Q: The target is a plastocyanin/azurin family copper-binding protein from Halobacteria.

Target sequence: MNHETLSRRTVVRLAGTATAAALVAGCIGDDDGGNTDPEAWEDVDEIVLEGHTSDGWTGVEPDAIADVENPTLVLFAGREYEITWENADGATHNIALWDDGGDPLERTEGMDDEGETQTLTFEATAEMVEYVCEWHVGPMQGDLEIHDE

Starting minibinder: QSEEEIIERIIITIAIIYKLISELFDEEIRSIMEALENTDDPEEKEYLKERHEEVKERYLEVRRFFRRLLKELAQ

A model of the two together, with the target as the first chain:
């Protein structure tokens, strides 16, 4: 069975990007993840994101990720965190924390109410490698960088 | 110059192909998740969860392949 027509918007966005290096960085997850200096994250225990199907996760808080698309979250193993995300487009999203094999170590129910929020409370573990919307895995994924201590 | 421009266009084309393939996986995953929400049948739920894992595993294999390829070509 043929899949739905490929997104014209995705093709236009990629064709209009600046350089091959910038495009590749975005594709391999080596894009600007915000301020990833662990010192900037030492006092952070609450993270705020917005969820967009086409634009991905957008950072809101802390300042290290403000306005960054699919930012890298720098967390310390053993500490408790809260991620609150706002549904910015009314599509169905959740947030899940995956290990290297894509198995959900934490996840929320799906939610499709534009302007509403969900909060995930969790203890960071070294197994966590990314946060993702399980409905829109490609565009809505960011790295979890887990440090000891 | 001309050789470098050709290589850059190949890299961009591969990146575009990867993004389009990723979108196809996202559409399949979304369809599975919608079906999961619309059923109360325990056997159908288990089947759909297995399909979700299978599609997710294939996506992650494809992502790993393209990320490795693009990373090596950009070096």
């Amino acid at each position: 069975m043929n899949h739905e027509t490929l997104s014209r918007r995705t093709v236009v966005r990629l064709a209009g990007t600046a350089t091959a290096a910038a495009l590749v960085a975005g594709c391999i997850g080596d894009d600007d993840g915000g301020n990833t200096d662990p010192e900037a994250w030492e006092d952070v225990d609450e993270i705020v994101l917005e969820g967009h199907t086409s634009d991905g996760w957008t950072g809101v808080e802390p300042d290290a990720i403000a306005d960054v698309e699919n930012p890298t979250l720098v967390l310390f193993a053993g500490r408790e965190y809260e991620i609150t995300w706002e549904n910015a487009d009314g599509a169905t999203h959740n947030i899940a924390l995956w290990d290297d094999g894509g198995d959900p170590l934490e996840r929320t129910e799906g939610m499709d109410d534009e302007g509403e929020t969900q909060t995930l409370t969790f203890e960071a573990t070294a197994e966590m490698v990314e946060y993702v919307c399980e409905w829109h895995v490609g565009p809505m994924q960011g790295d979890l960088e887990i440090h000891d201590e | 110059q001309s050789e470098e421009e050709i290589i850059e266009r190949i890299i961009i084309t591969i990146a575009i192909i990867y993004k389009l393939i990723s979108e196809l996986f996202d559409e399949e995953i979304r369809s599975i998740m919608e079906a999961l929400e619309n059923t109360d049948d325990p056997e159908e739920k288990e089947y759909l969860k297995e399909r979700h894992e299978e599609v997710k595993e294939r996506y992650l294999e494809v992502r790993r392949f393209f990320r490795r390829l693009l990373k090596e070509l950009a070096q």

A: All structures and changes in binding described here are computed predictions, with no laboratory measurement behind them.

Q: How does E23H/L70Y fare against the starting design, our first template?

A: It ranks lower. The binder's Glu23, in helix 1, has no consistent partner, while its Leu70, in helix 2, rests against target Cys27. The candidate cannot be placed reliably on the target. Tyrosine may be too bulky there, but either substitution could be responsible.

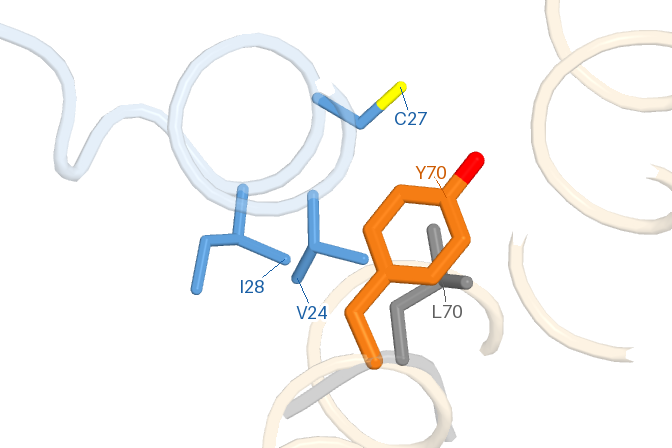
L70Y overlaid on the earlier pose, with the old side chain gray, the new one orange, and target Val24, Cys27 and Ile28 blue. Throughout, dashed lines are the polar contacts of just the one model drawn; some don't hold up in repeat predictions, and the text doesn't count them.

Q: What does I29Y do in helix 1?

A: Predicted binding is weaker. Binder Ile29 nestles against Trp135 and Val137 in a target loop, and with tyrosine the binding mode becomes uncertain. A compact, branched side chain probably suits this nonpolar patch better than a long ring with a hydroxyl.

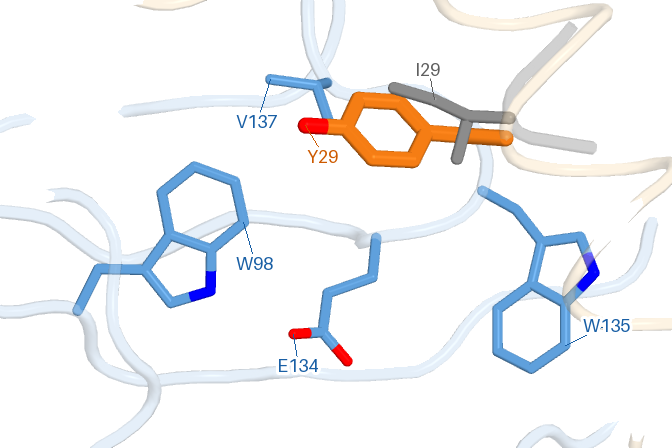
I29Y with target Trp98, Glu134, Trp135 and Val137.

Q: And A15K, in the same helix?

A: This candidate ranks lower. The binder's Ala15 lies against target Leu23, whereas the lysine version finds no dependable placement. A long, charged side chain is plausibly hard to accommodate where a methyl group meets a hydrophobic helix.

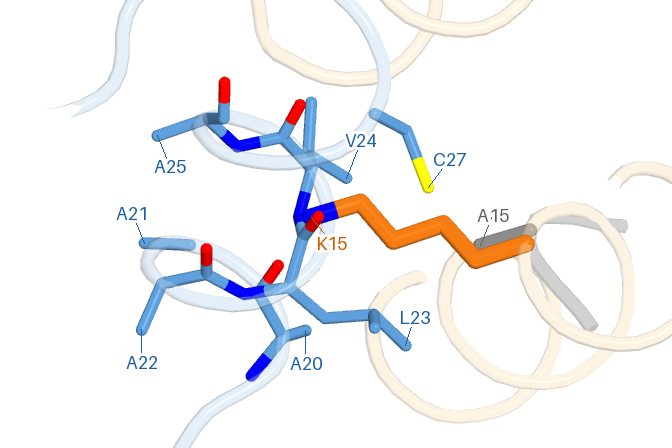
A15K overlaid on the earlier pose, near target Ala20, Leu23 and Val24.

Q: What happens with E8A, early in helix 1?

A: It ranks higher and becomes the template. Binder Glu8 sits against target Ala20; with alanine, the pose shifts and this position meets target Leu14. The binder's Ile11 also gains target Val24, and its Ile12 gains target Ala15. Removing a charge may let these nonpolar surfaces settle together.

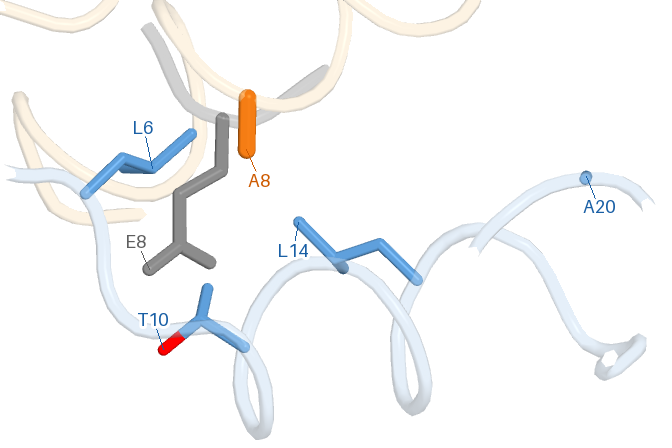
E8A with target Leu6, Thr10, Leu14 and Ala20.

Q: How about I11V/Q75R?

A: The ranking is essentially unchanged, so the template stays. In helix 1, the binder's Val11 keeps Ile11's contact with target Val24. At the binder's tail, Gln75 only grazes target His3 and Glu4, while Arg75 makes backbone hydrogen bonds with target Thr5 and Leu6. Those bonds bring no net gain in this pairing.

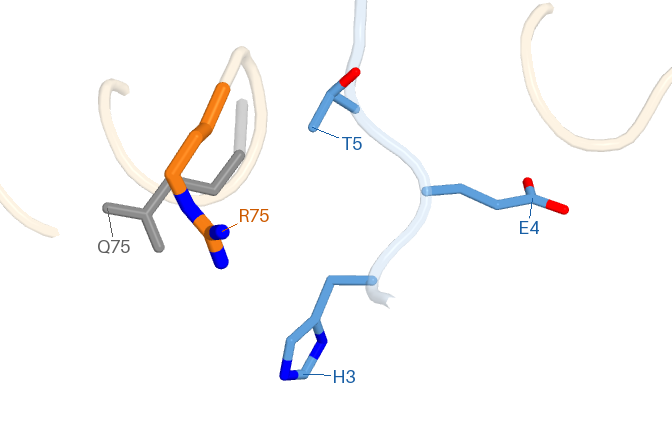
Q75R with target His3, Glu4 and Thr5.

Q: What comes of M33K in helix 1?

A: Predicted binding is much weaker. Binder Met33 leans on target Trp135, and the lysine candidate has no well-defined pose. Although both side chains are long and flexible, methionine can lie against an aromatic ring without the cost of partly burying a charge, which may explain the difference.

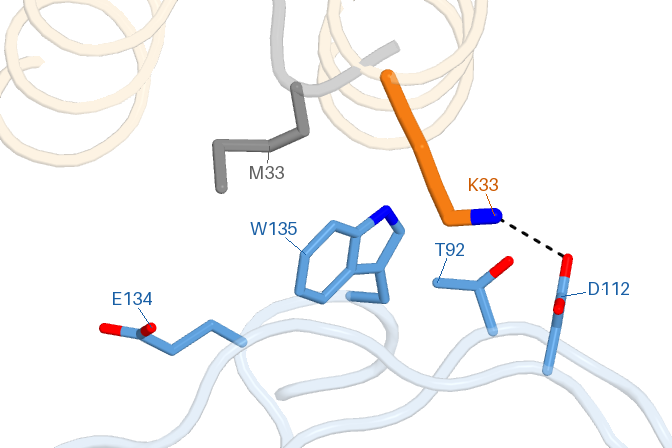
M33K with target Thr92, Asp112, Glu134 and Trp135.

Q: What if A15K is combined with A74Q?

A: The pair ranks far lower, and its position on the target is uncertain. The binder's Ala15 touches target Leu23, while its Ala74, at the end of helix 2, just brushes target Glu4, Thr5 and Leu6. The earlier A15K result makes lysine a suspect, but the template has changed since, so glutamine's share is unknown.

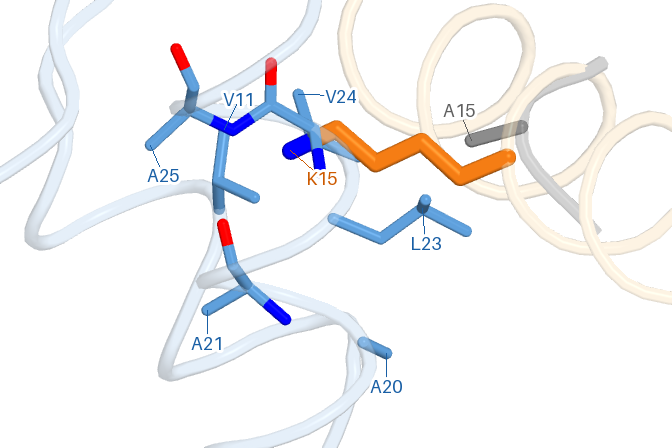
A15K overlaid on the earlier pose, near target Val11, Leu23 and Val24.

Q: Does R30T in helix 1 change anything?

A: It ranks lower. Binder Arg30 only skims target Trp135 and His136, and with threonine no trustworthy pose emerges. Such light contact explains little, though threonine's shorter reach or poorer fit in a helix could contribute.

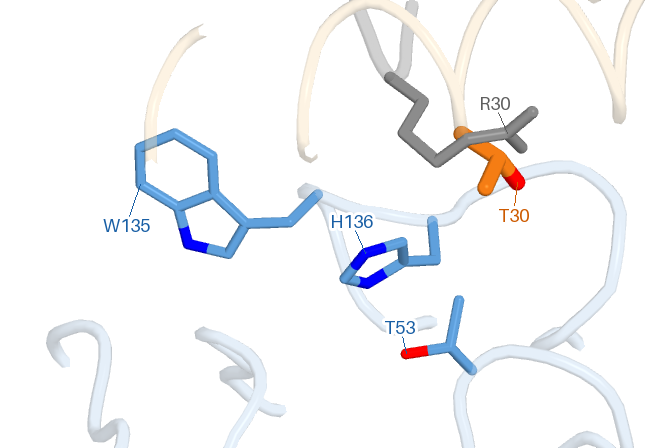
R30T with target Thr53, Trp135 and His136.

Q: What about K71R, late in helix 2?

A: Predicted binding is stronger, and this becomes the template, with Ala8 retained. Binder Lys71 rests on target Ile28. Arginine keeps that contact and adds a hydrogen bond to the same residue's backbone. Its broad guanidinium group probably reaches the carbonyl more readily while preserving the positive charge.

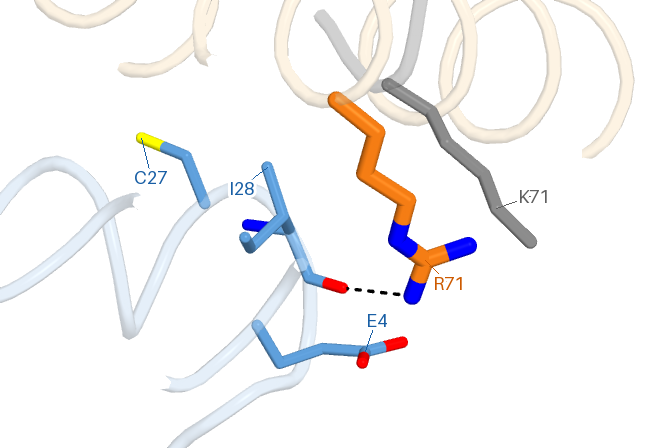
K71R with target Glu4, Cys27 and Ile28.

Q: How does R67F do, one helical turn earlier?

A: It falls far below the template. Binder Arg67 hydrogen-bonds to target Gln141 and the backbone of target Cys27, while lying against target Ile28. With phenylalanine the docking is unresolved. The ring offers nonpolar surface but cannot make those bonds, so the polar link between these target regions is probably what matters.

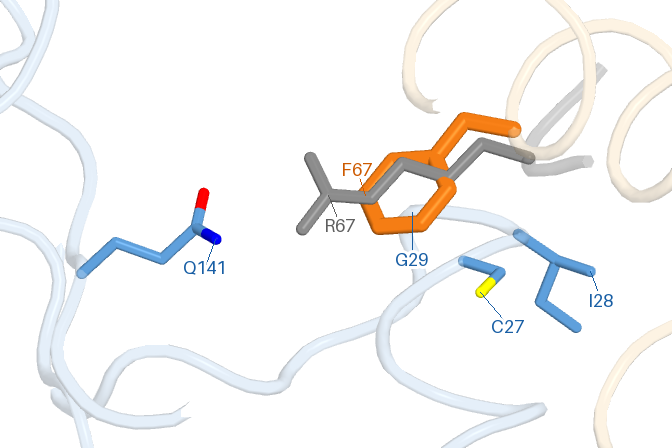
R67F with target Cys27, Ile28, Gly29 and Gln141.

Q: And Y59S, also in helix 2?

A: The candidate ranks much lower. Binder Tyr59 sets its ring against target Val137 and hydrogen-bonds to target Gln141, whereas the serine version lacks a reliable pose. Serine retains a hydroxyl, but is presumably too short to deliver it or replace the ring's surface.

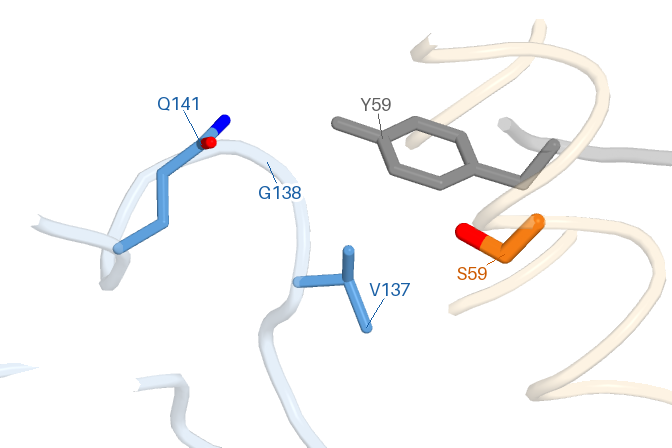
Y59S with target Val137, Gly138 and Gln141.

Q: What is the effect of R64V in that helix?

A: Predicted binding is far weaker. Binder Arg64 has only a glancing contact with target Asp100, yet with valine the complex becomes ill-defined. The contacts do not account for so large a drop.

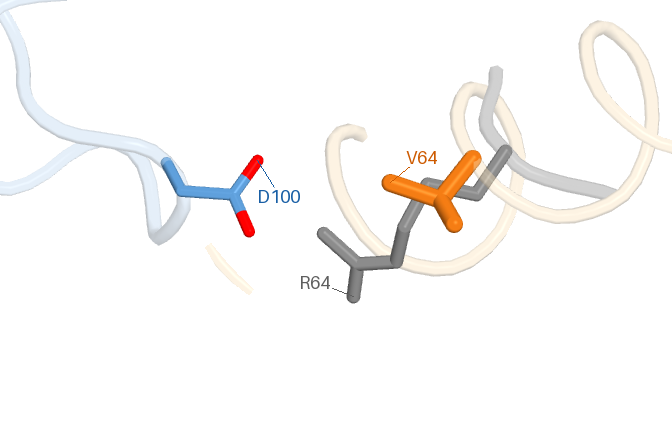
R64V with target Asp100.

Q: What about R64Q at the same position?

A: It ranks about level with the template, which is kept. Binder Gln64 has no lasting target contact, so arginine's charge and its brush with target Asp100 appear dispensable. Valine's problem may instead be that a hydrophobic, beta-branched residue suits an exposed helical site poorly.

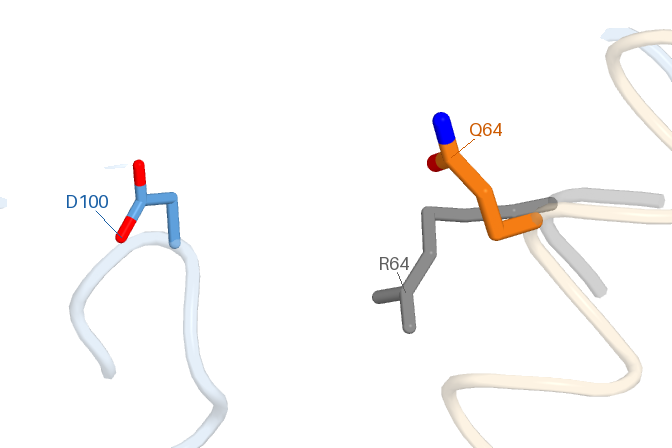
R64Q with target Asp100.

Q: How does K56R in helix 2 turn out?

A: It ranks far lower. Binder Lys56 lies along target Trp98 and hydrogen-bonds to the backbone of target Gly102, despite the like charge of target Arg107 nearby. The arginine candidate cannot be positioned with confidence. Since the charge is conserved, the larger head group may be a poor fit here.

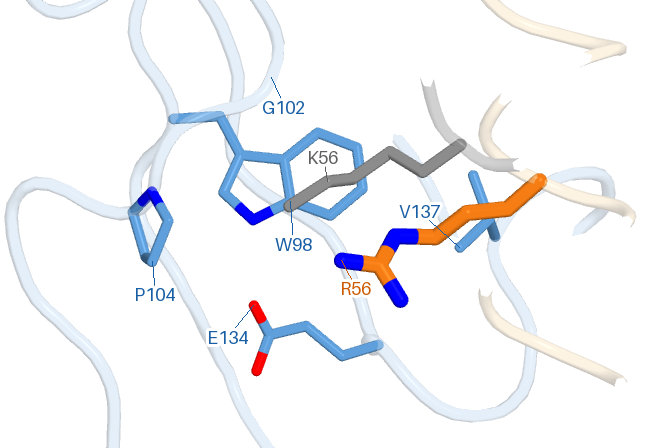
K56R with target Trp98, Gly102, Pro104, Glu134 and Val137.

Q: Back in helix 1, what does R30Q give?

A: Much weaker predicted binding. In this template, binder Arg30 rests against target His136, while glutamine only grazes that residue and Trp135. The binder's Ala15 also loses target Cys27 and its Arg67 loses contact with target Ile28, although its Leu70 gains Cys27 and its Glu53 moves away from the like-charged target Asp103. As threonine also ranks lower, arginine's reach or charge may help seat the binder.

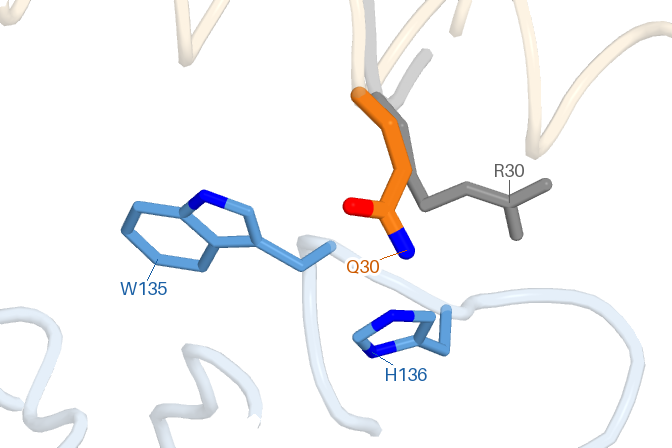
R30Q with target Trp135 and His136.

Q: What happens with E4D/K19L, both in helix 1?

A: The pair ranks lower. Binder Glu4 hardly reaches target Leu14, whereas Asp4 meets target Thr5 and forms a salt bridge with target Arg8. Binder Lys19 skims target Leu23, whereas Leu19 lies against both it and target Thr19.

The pose also shifts. Binder Ile7, Ala8 and Ile11 gain target Arg8, Val11 and Val12 respectively, but binder Ile12 loses target Val11, and binder Ala15 loses target Leu23 and Cys27. The losses may outweigh the gains, though neither substitution can be singled out.

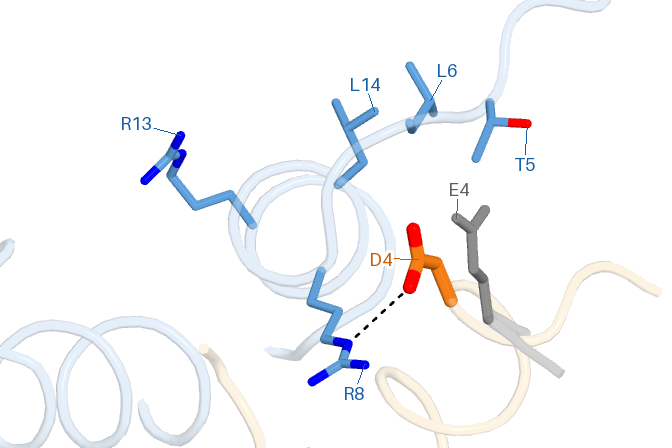
E4D with target Thr5, Leu6, Arg8, Arg13 and Leu14.

Q: What does A8E do, restoring the starting residue?

A: It ranks much lower. Binder Ala8 touches target Leu14, while glutamate finds no stable partner. The binder's Ile12 loses target Val11, its Ala15 loses target Cys27, and its His52 loses a hydrogen bond to the backbone of target Glu134. Together with E8A, this suggests that a small, uncharged residue here helps the wider interface settle.

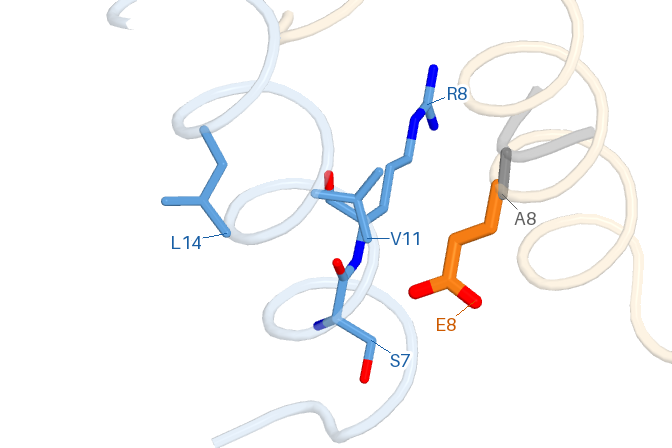
A8E with target Ser7, Arg8, Val11 and Leu14.

Q: And E37Y/H52Y, one in each helix?

A: Predicted binding is much stronger, and both substitutions enter the template. Binder Glu37 hydrogen-bonds to target Thr92 and Trp135; Tyr37 instead spreads against those residues and target Gly110. Binder Tyr52 preserves His52's hydrogen bond to the backbone of target Glu134 and also leans on that residue. The binder's Lys56 is no longer close to the like-charged target Arg107. Broader aromatic contact plausibly helps, but the credit cannot be divided between the tyrosines.

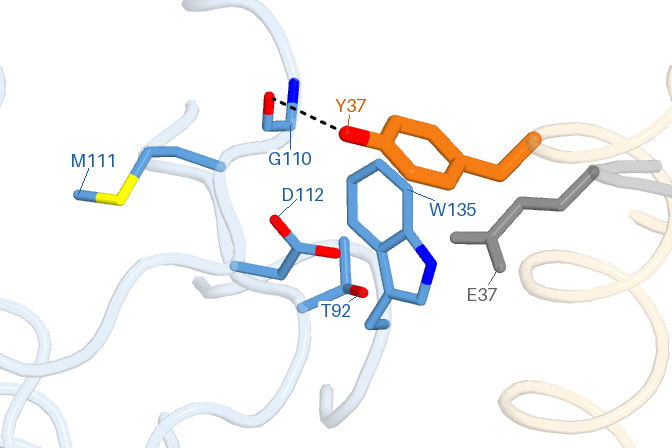
E37Y with target Thr92, Gly110, Met111, Asp112 and Trp135.

Q: Which design is best overall?

A: The one carrying E8A/E37Y/H52Y/K71R. It ranks far higher than the start, and its interface is predicted with confidence.

Final sequence: QSEEEIIARIIITIAIIYKLISELFDEEIRSIMEALYNTDDPEEKEYLKERYEEVKERYLEVRRFFRRLLRELAQ

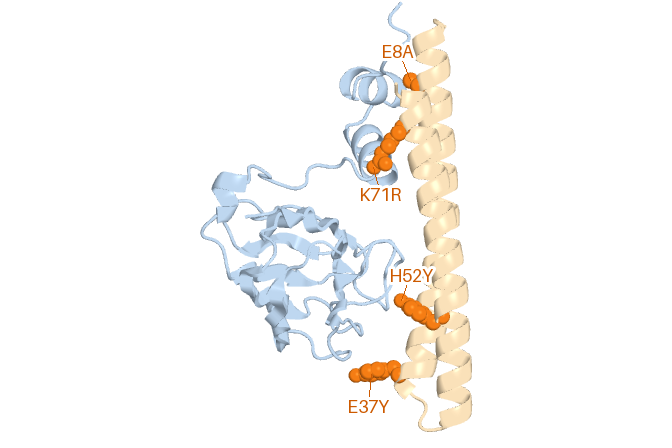
The final complex, with the target pale blue, the binder pale orange, and side chains that differ from the start as orange spheres.

Q: What does this target want from a binder?

A: The predictions favor small, nonpolar residues at binder positions 8 and 15, facing target Leu14, Leu23 and Val24, with an aliphatic residue at 11. Around the target's Glu134 to Val137 loop, they favor binder Ile29, Arg30 and Met33, plus tyrosines at 37 and 52, which are assessed only together.

On helix 2, they favor side chains that combine close contact with hydrogen bonding. Binder Lys56 serves target Trp98 and Gly102, Tyr59 serves target Val137 and Gln141, Arg67 links target Ile28 and Gln141, and Arg71 reaches target Ile28. Binder Arg63 forms a salt bridge with target Glu130, though no candidate varies it.

The predictions argue against glutamate at binder position 8, lysine at 15 or 33, tyrosine at 29, shorter neutral residues at 30, valine at 64, and removing the hydrogen-bonding reach of 59 or 67. Even a conservative swap depends on its site: arginine in place of lysine is favored at 71 and strongly disfavored at 56.